Editing a minibinder against an ArnR1-like winged helix-turn-helix protein

The target was an ArnR1-like winged helix-turn-helix domain-containing protein from Methanosarcinales.

Target sequence: MKRSRLEIMLSILKAAENGANKAKVVRNANLNFAAASKYLDFLSEGGFISLDKDIYTTTKKGLEYIEKLEEISIKEF

Starting binder sequence: SDEELREALRKAKRLLVRAIAKLIDEGNKEAIKKLFGFYIEVSDAEDDLSLKGKLREGFKFVRRVMREAGLEETAEELEELEEEVMGAD

Predicted complex (target, then binder):
């Protein structure tokens, strides 16, 4: 099943809400390592997720974007 | 040089991140998907500079998408970076 890029971003932001290492992100978002790295780099550069001691944590900005991304995904229907 | 090209590609990635953030705030799903697709292509080219030539159509496409979404200044910035990337042999 092919997911949209928005669904993948949402999955990562949710997986990291309370902190996640990269392995947990890969597992929970059902990605391979290389794909997860590109998404995490994007989310980190945008300030949606932060990295501290190998733990990715969704930022306040990222939490606000979870709500926005869910609205966008729902409106597809 | 290779480093100058990589720096231009990094600048393009930062611009795309800013643009996508604005589009998320506006709820413009189709533009978000299109720009993120190009972000991945630029990232791939940063990893393998031989892919630079494949970015030509993406630069044109994304500039149009940005202008249609009301991001005219961002499209102008991208055009400048396009010149740096495509002219930096």
């Amino acid at each position: 099943m092919k997911r949209s890029r928005l669904e993948i971003m949402l999955s990562i932001l949710k997986a990291a809400e309370n902190g996640a290492n990269k392995a947990k992100v890969v597992r929970n978002a059902n990605l391979n390592f290389a794909a997860a790295s590109k998404y995490l780099d994007f989310l980190s550069e945008g300030g949606f997720i932060s990295l501290d001691k190998d733990i990715y944590t969704t930022t306040k900005k990222g939490l606000e974007y979870i709500e926005k991304l869910e609205e966008i995904s729902i409106k597809e229907f | 040089s290779d480093e100058e090209l990589r720096e231009a590609l990094r600048k393009a990635k930062r611009l795309l991140v800013r643009a996508i953030a604005k589009l998320i705030d506006e709820g413009n799903k189709e533009a978000i998907k299109k720009l993120f697709g190009f972000y991945i292509e630029v990232s791939d080219a940063e990893d393998d500079l031989s892919l630079k030539g494949k970015l030509r159509e993406g630069f044109k496409f994304v500039r149009r998408v940005m202008r249609e979404a009301g991001l005219e200044e961002t499209a102008e910035e991208l055009e400048e970076l396009e010149e740096e990337v495509m002219g930096a042999d």

Nothing was measured in the lab; every structure and outcome came from a computational prediction.

The first step made Ala21Ile in the binder's first helix, and predicted binding improved greatly over the starting design. Alanine had offered only a backbone hydrogen bond to target Tyr65. Isoleucine gave that up and packed against target Gly46 and Phe48. Glycine has no side chain, so it probably left room beside the aromatic ring that a larger hydrophobic residue could fill. This variant became the working design.

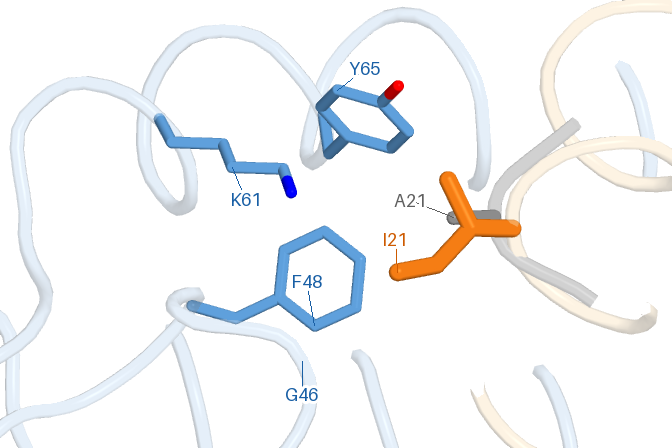
Ala21Ile beside target Gly46, Phe48 and Tyr65, with the old side chain gray, the new one orange and target residues blue. In every panel, a dashed line is a polar contact in that particular model; the text follows the consensus of the predictions, so the two can differ.

With Ile20Phe and Asp25Val, modelled binding was much weaker than in the working design. Phenylalanine kept isoleucine's contact with target Phe42 and also reached Met9 and Tyr65. Valine, however, only grazed target Lys68, whereas aspartate had formed a salt bridge with it and a hydrogen bond to Tyr65. Binder Tyr39 also lost its hydrogen bond to the target's Phe42 backbone. Either the bulky ring or the missing polar bonds could have been responsible, and both edits were dropped.

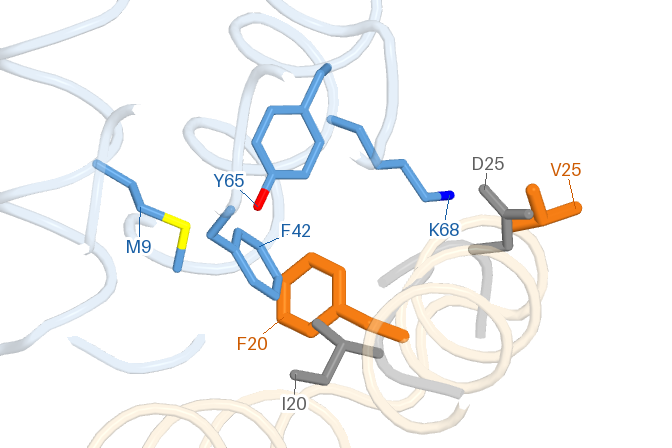
Ile20Phe and Asp25Val with target Met9, Phe42, Tyr65 and Lys68.

Val17Ser with Lys29His was predicted to bind far more loosely, and the complex could not be modelled reliably. Valine had rested against target Phe42 and Glu45. Lysine, in the binder's second helix, had lain along target Leu6 and Ile72 while bonding to Glu76 and the Ser73 backbone. Serine offers less nonpolar surface, and histidine is shorter and usually uncharged, so either could have hurt. Neither was kept.

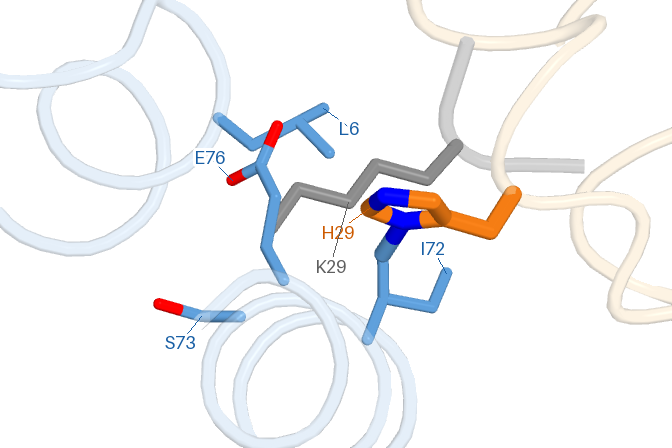
Lys29His near target Leu6, Ile72, Ser73 and Glu76.

The binder bearing Lys29Arg, Glu57Asp and Glu82Ser was expected to hold the target about as well as the working design. Arginine lost the contacts with target Leu6 and Ser73 but kept Ile72 and the Glu76 salt bridge, suggesting that one long, positive side chain could replace another. Binder positions 57 and 82, in the third and fourth helices, had no consistent target contact before or after. The working design stayed unchanged.

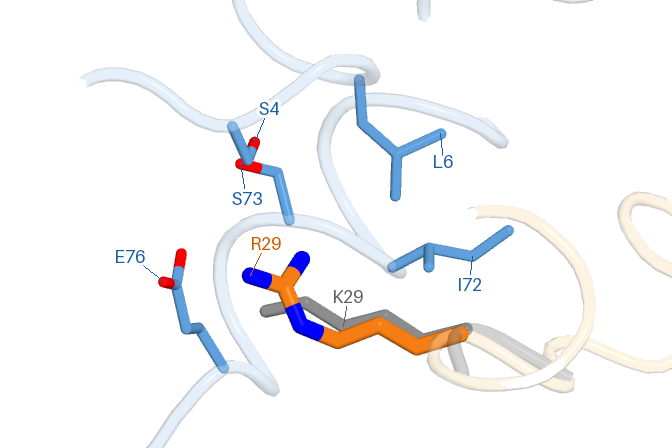
Lys29Arg among target Leu6, Ile72, Ser73 and Glu76.

With Phe36Met and Ile40Leu, both in the second helix, computed binding came out stronger. Methionine touched the same target residues as phenylalanine: Arg5, Met9, Tyr39 and Phe42. Position 40 changed partners from target Lys38 to target Tyr39, and binder Lys33 picked up target Leu6. A flexible methionine may have fitted the patch better, or leucine may have benefited from an aromatic neighbor; the step did not separate the two. Both were carried forward.

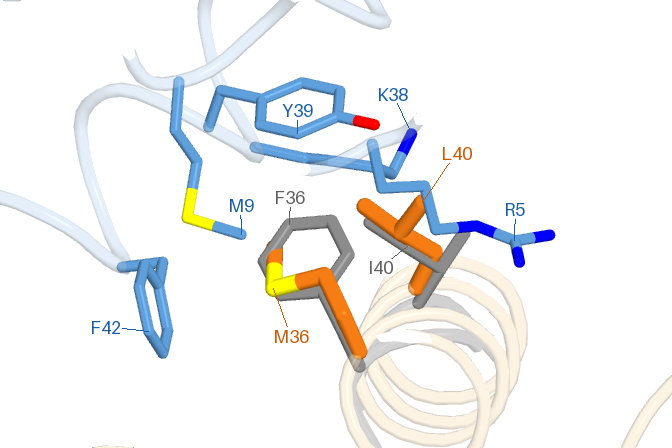
Phe36Met and Ile40Leu against target Arg5, Met9, Lys38, Tyr39 and Phe42.

Next came Arg14Asn, Lys29Leu and Asp44Glu, which sharply weakened predicted binding. Arginine had packed against target Glu45, which the shorter asparagine hardly reached. In the working design, binder Lys29 now hydrogen-bonded to the backbones of target Ser73 and Lys75. Leucine kept the contacts with Leu6 and Ile72, but its side chain could make no such bonds. Glutamate at 44 retained the negative charge yet lost the salt bridge to target Lys38, a reminder that geometry matters too. All three edits were discarded.

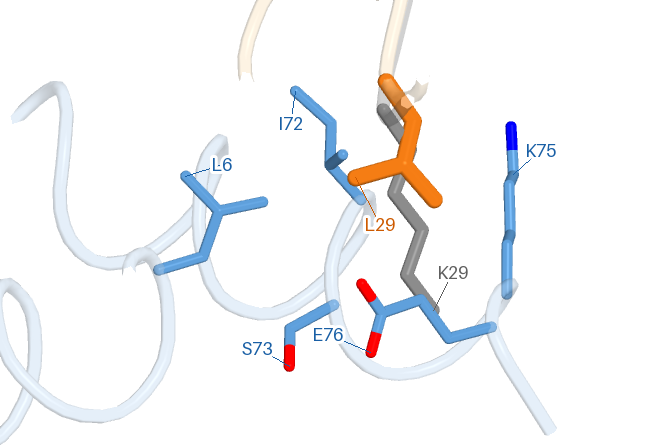
Lys29Leu with target Leu6, Ile72, Ser73, Lys75 and Glu76.

In the variant with Arg14Asn and Tyr39Trp, the modelled association was much weaker. Asparagine again fell almost out of contact with target Glu45. Tryptophan spread across target Lys38, Asp41 and Phe42 but lacked tyrosine's hydrogen bond to the Phe42 backbone. Binder Ser43 gained a hydrogen bond to target Lys38, while binder Leu40 came away from target Tyr39. The new contacts apparently did not make up for those lost, and the pair was set aside.

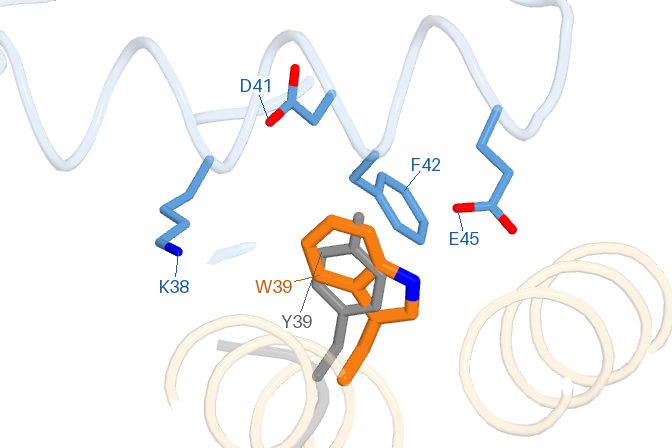
Tyr39Trp beside target Lys38, Asp41, Phe42 and Glu45.

Arg14Ala, Asp25Ile and Tyr39Trp together were predicted to be far looser than the working design, with no trustworthy bound structure. They removed the arginine facing target Glu45, the aspartate bonded to target Tyr65 and Lys68, and the tyrosine bonded to the target's Phe42 backbone. Losing three polar groups at once plausibly explained the result, though no single edit could be blamed. None was retained.

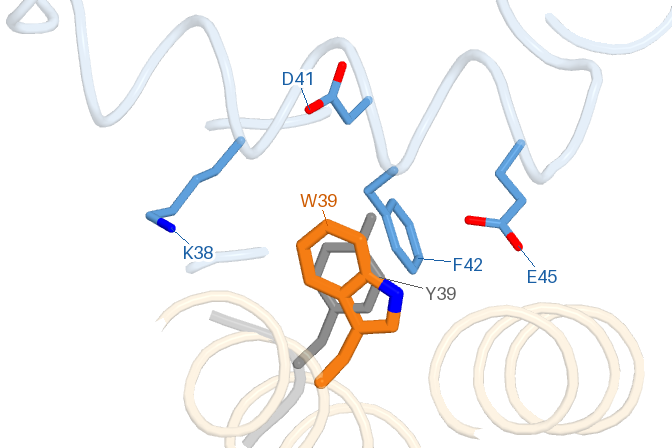
Tyr39Trp with target Lys38, Asp41, Phe42 and Glu45.

The binder carrying Met36Gln alone was expected to stick far worse, and its placement on the target became uncertain. Methionine had sat among target Arg5, Met9, Tyr39 and Phe42. Glutamine is similar in length but ends in an amide, which is costly to bury without hydrogen-bond partners. Since phenylalanine had also been accommodated here, the site seemed to need a hydrophobic side chain. Met36 stayed.

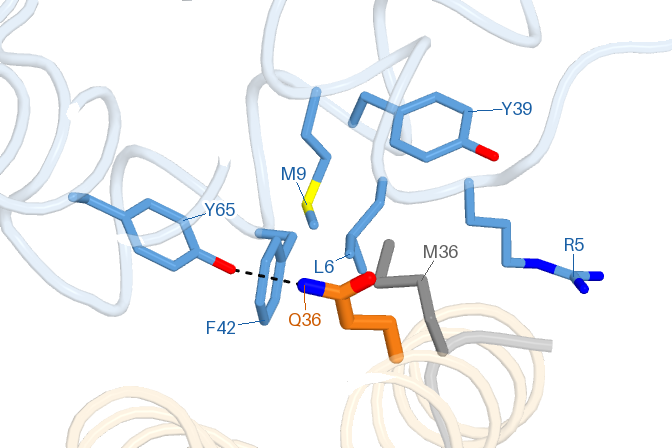
Met36Gln amid target Arg5, Leu6, Met9, Tyr39 and Phe42.

With Asp25Val, Gly27Ile and Asp47Ser, computed binding came out much weaker, and no dependable complex emerged. The two aspartates had formed salt bridges with target Lys68 and Lys38, respectively, which neutral replacements could not do. Gly27, in the loop between the binder's first two helices, had only brushed target Ile72. Glycine can adopt backbone angles that isoleucine cannot, so the loop may also have been strained. These edits were left behind.

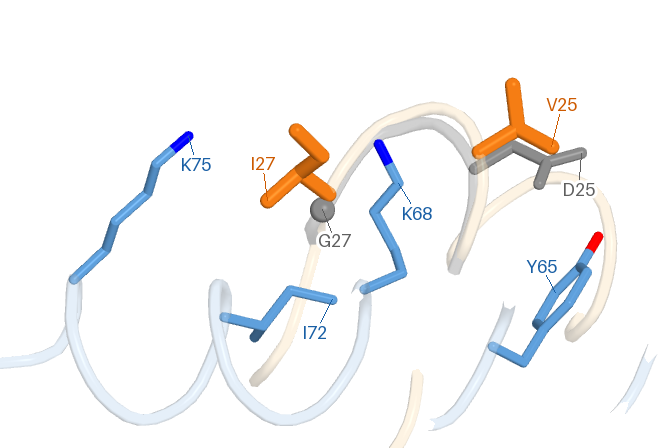
Asp25Val and Gly27Ile near target Tyr65, Lys68, Ile72 and Lys75.

Lys29Ile on its own greatly weakened predicted binding. Isoleucine packed against target Leu6, Ile72 and Glu76 but lost the hydrogen bonds to the Ser73 and Lys75 backbones. Binder Lys33 gained a salt bridge to target Glu76, but binder Glu30 also came close to that residue, pairing like charges. Binder Ile32 and Met36 lost target Ile72 and Met9, respectively. Position 29 therefore seemed to need a long side chain with a positive tip, and lysine was kept.

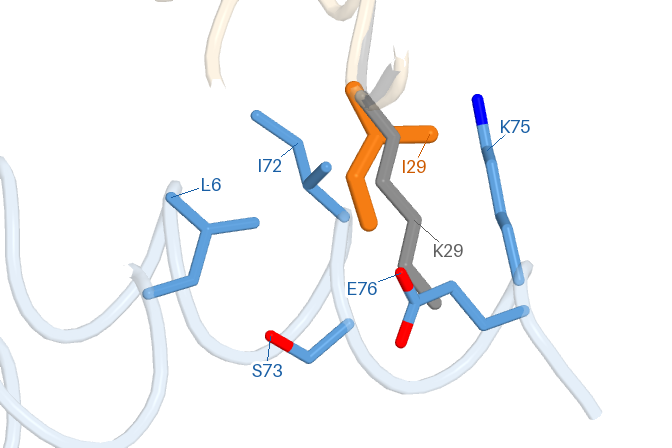
Lys29Ile alongside target Leu6, Ile72, Ser73, Lys75 and Glu76.

In the variant with Arg14Lys and Ile20Leu, modelled binding was far weaker, with no reliable arrangement of the two proteins. The original residues had packed against target Glu45 and Phe42, respectively. Both edits were conservative, preserving charge at one position and hydrophobicity at the other. Exact shape may have mattered, but the contacts did not explain so large a loss. Neither edit was adopted.

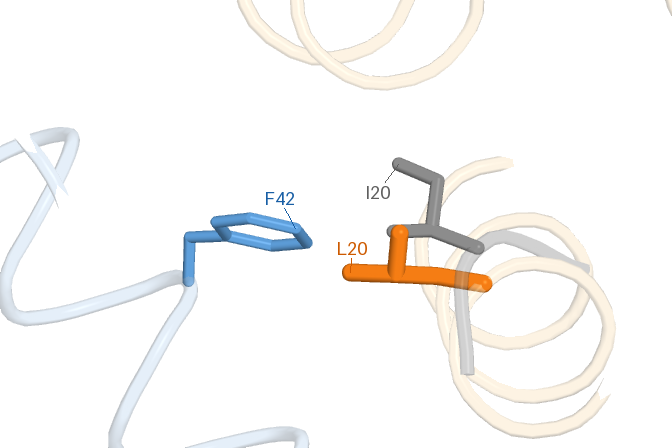
Ile20Leu next to target Phe42.

Ile21Ala, Lys29Arg and Met36Phe were together predicted to loosen binding considerably. Alanine returned to its backbone hydrogen bond with target Tyr65 and gave up Gly46 and Phe48. Arginine touched only target Ile72 and Glu76. Phenylalanine kept methionine's partners, while binder Leu40 shifted from target Tyr39 to Arg5. Given the first step, losing Ile21 was the likeliest cause, although the other edits may have contributed. The working design was retained.

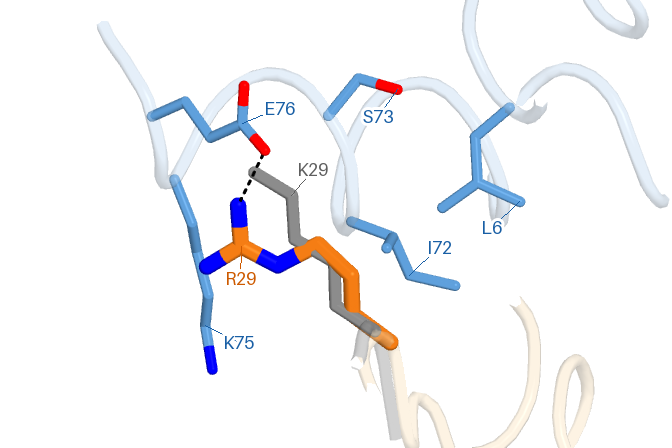
Lys29Arg with target Leu6, Ile72, Ser73, Lys75 and Glu76.

The binder bearing Val17Thr, Lys29Arg and Tyr39Phe was expected to hold the target much less well. Threonine kept valine's contacts with target Phe42 and Glu45. Arginine exchanged lysine's bonds to the target backbone for a salt bridge with Glu76. Phenylalanine still packed against target Phe42 but had no hydroxyl to bond with its backbone, and binder Met36 lost target Met9. The missing hydroxyl was a reasonable suspect, and the set was dropped.

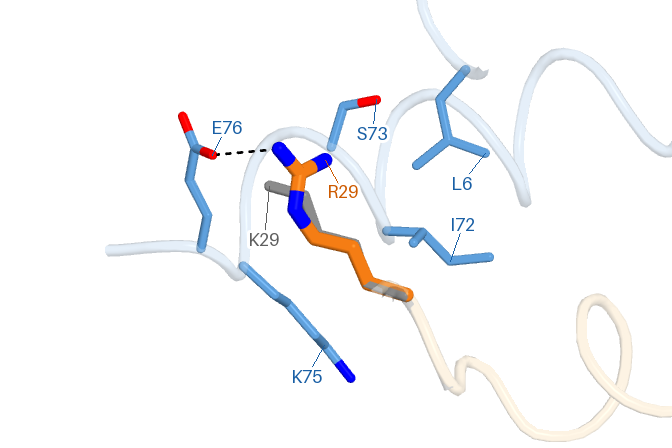
Lys29Arg near target Leu6, Ile72, Ser73, Lys75 and Glu76.

With Val17Thr, Lys29Arg and Lys33Glu, computed binding came out stronger than for the working design. Threonine again matched valine's contacts, and arginine packed against target Leu6 and Ile72. Lys33 had merely touched target Leu6, whereas glutamate hydrogen-bonded to target Ser4 and the backbones of Arg5 and Leu6. These lie at the start of a target helix, where exposed backbone NH groups suit a negative side chain. Because the other two edits were shared with the previous step, the comparison pointed to gaining Glu33, keeping binder Tyr39, or both. All three edits joined the working design.

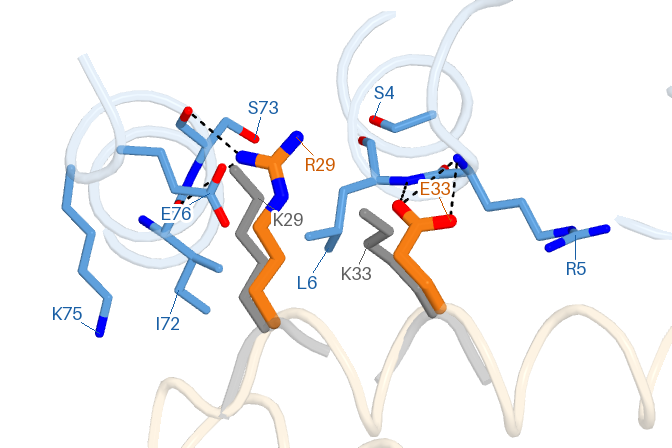
Lys29Arg and Lys33Glu with target Ser4, Arg5, Leu6, Ile72 and Glu76.

Ile20Arg with Ile21Leu markedly weakened predicted binding. Arginine kept target Phe42, hydrogen-bonded to its backbone and reached Phe48, but brought a charge into hydrophobic surroundings. Leucine kept target Phe48 while trading Gly46 for Lys61. Binder Ile24, Leu35 and Tyr39 gained contacts, and binder Glu33 lost a backbone hydrogen bond to target Arg5. Partial burial of the charge or a poorer fit beside Gly46 may have outweighed the additions. Both isoleucines stayed.

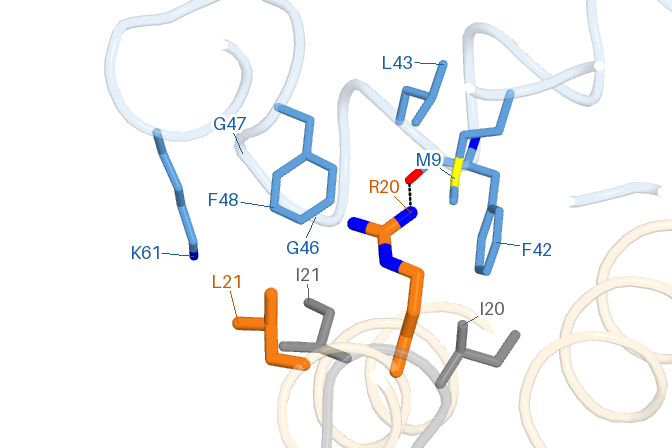
Ile20Arg and Ile21Leu among target Phe42, Gly46, Phe48 and Lys61.

The best design overall thus carried Val17Thr, Ala21Ile, Lys29Arg, Lys33Glu, Phe36Met and Ile40Leu. Its interface was modelled with confidence, and it was predicted to bind far better than the starting design.

Final binder sequence: SDEELREALRKAKRLLTRAIIKLIDEGNREAIEKLMGFYLEVSDAEDDLSLKGKLREGFKFVRRVMREAGLEETAEELEELEEEVMGAD

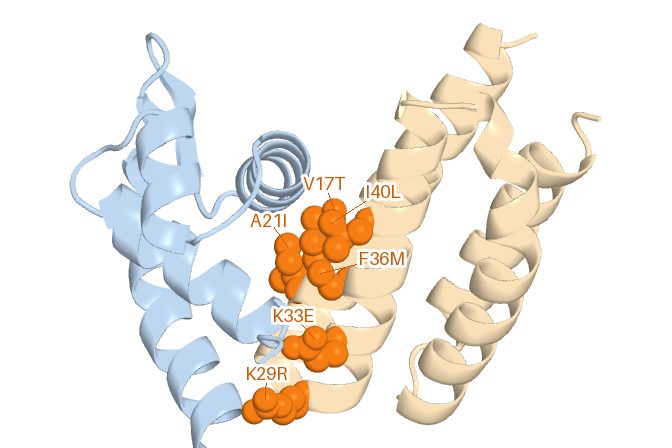
The whole final complex, with the target pale blue, the binder pale orange and side chains that differ from the start as orange spheres.

For this target, the predictions favored a closely fitted hydrophobic center on the binder's first two helices. That meant Ile21 against target Gly46 and Phe48, Ile20 against Phe42, Met36 against Met9, Tyr39 and Phe42, and Leu40 against Tyr39. Binder Ile24 and Ile32, never edited, covered target Tyr65, Leu69, Leu6 and Ile72. Valine or threonine served at binder position 17.

Around that center, the predictions favored polar binder residues matched to their partners: Glu33 at the target helix start around Ser4 to Leu6, lysine or arginine at 29 along Leu6 and Ile72, and Tyr39 bonded to the Phe42 backbone. They also favored keeping binder Arg14 by target Glu45, Asp25 by Tyr65 and Lys68, and Asp44 and Asp47 by Lys38, though these were only ever changed alongside other edits. The clearest things to avoid were a polar amide at 36, a branched hydrophobic residue at 29 and shrinking 21 to alanine. Every variant that replaced binder Ile20 or Tyr39 also fared poorly in prediction, even when it touched more of the target.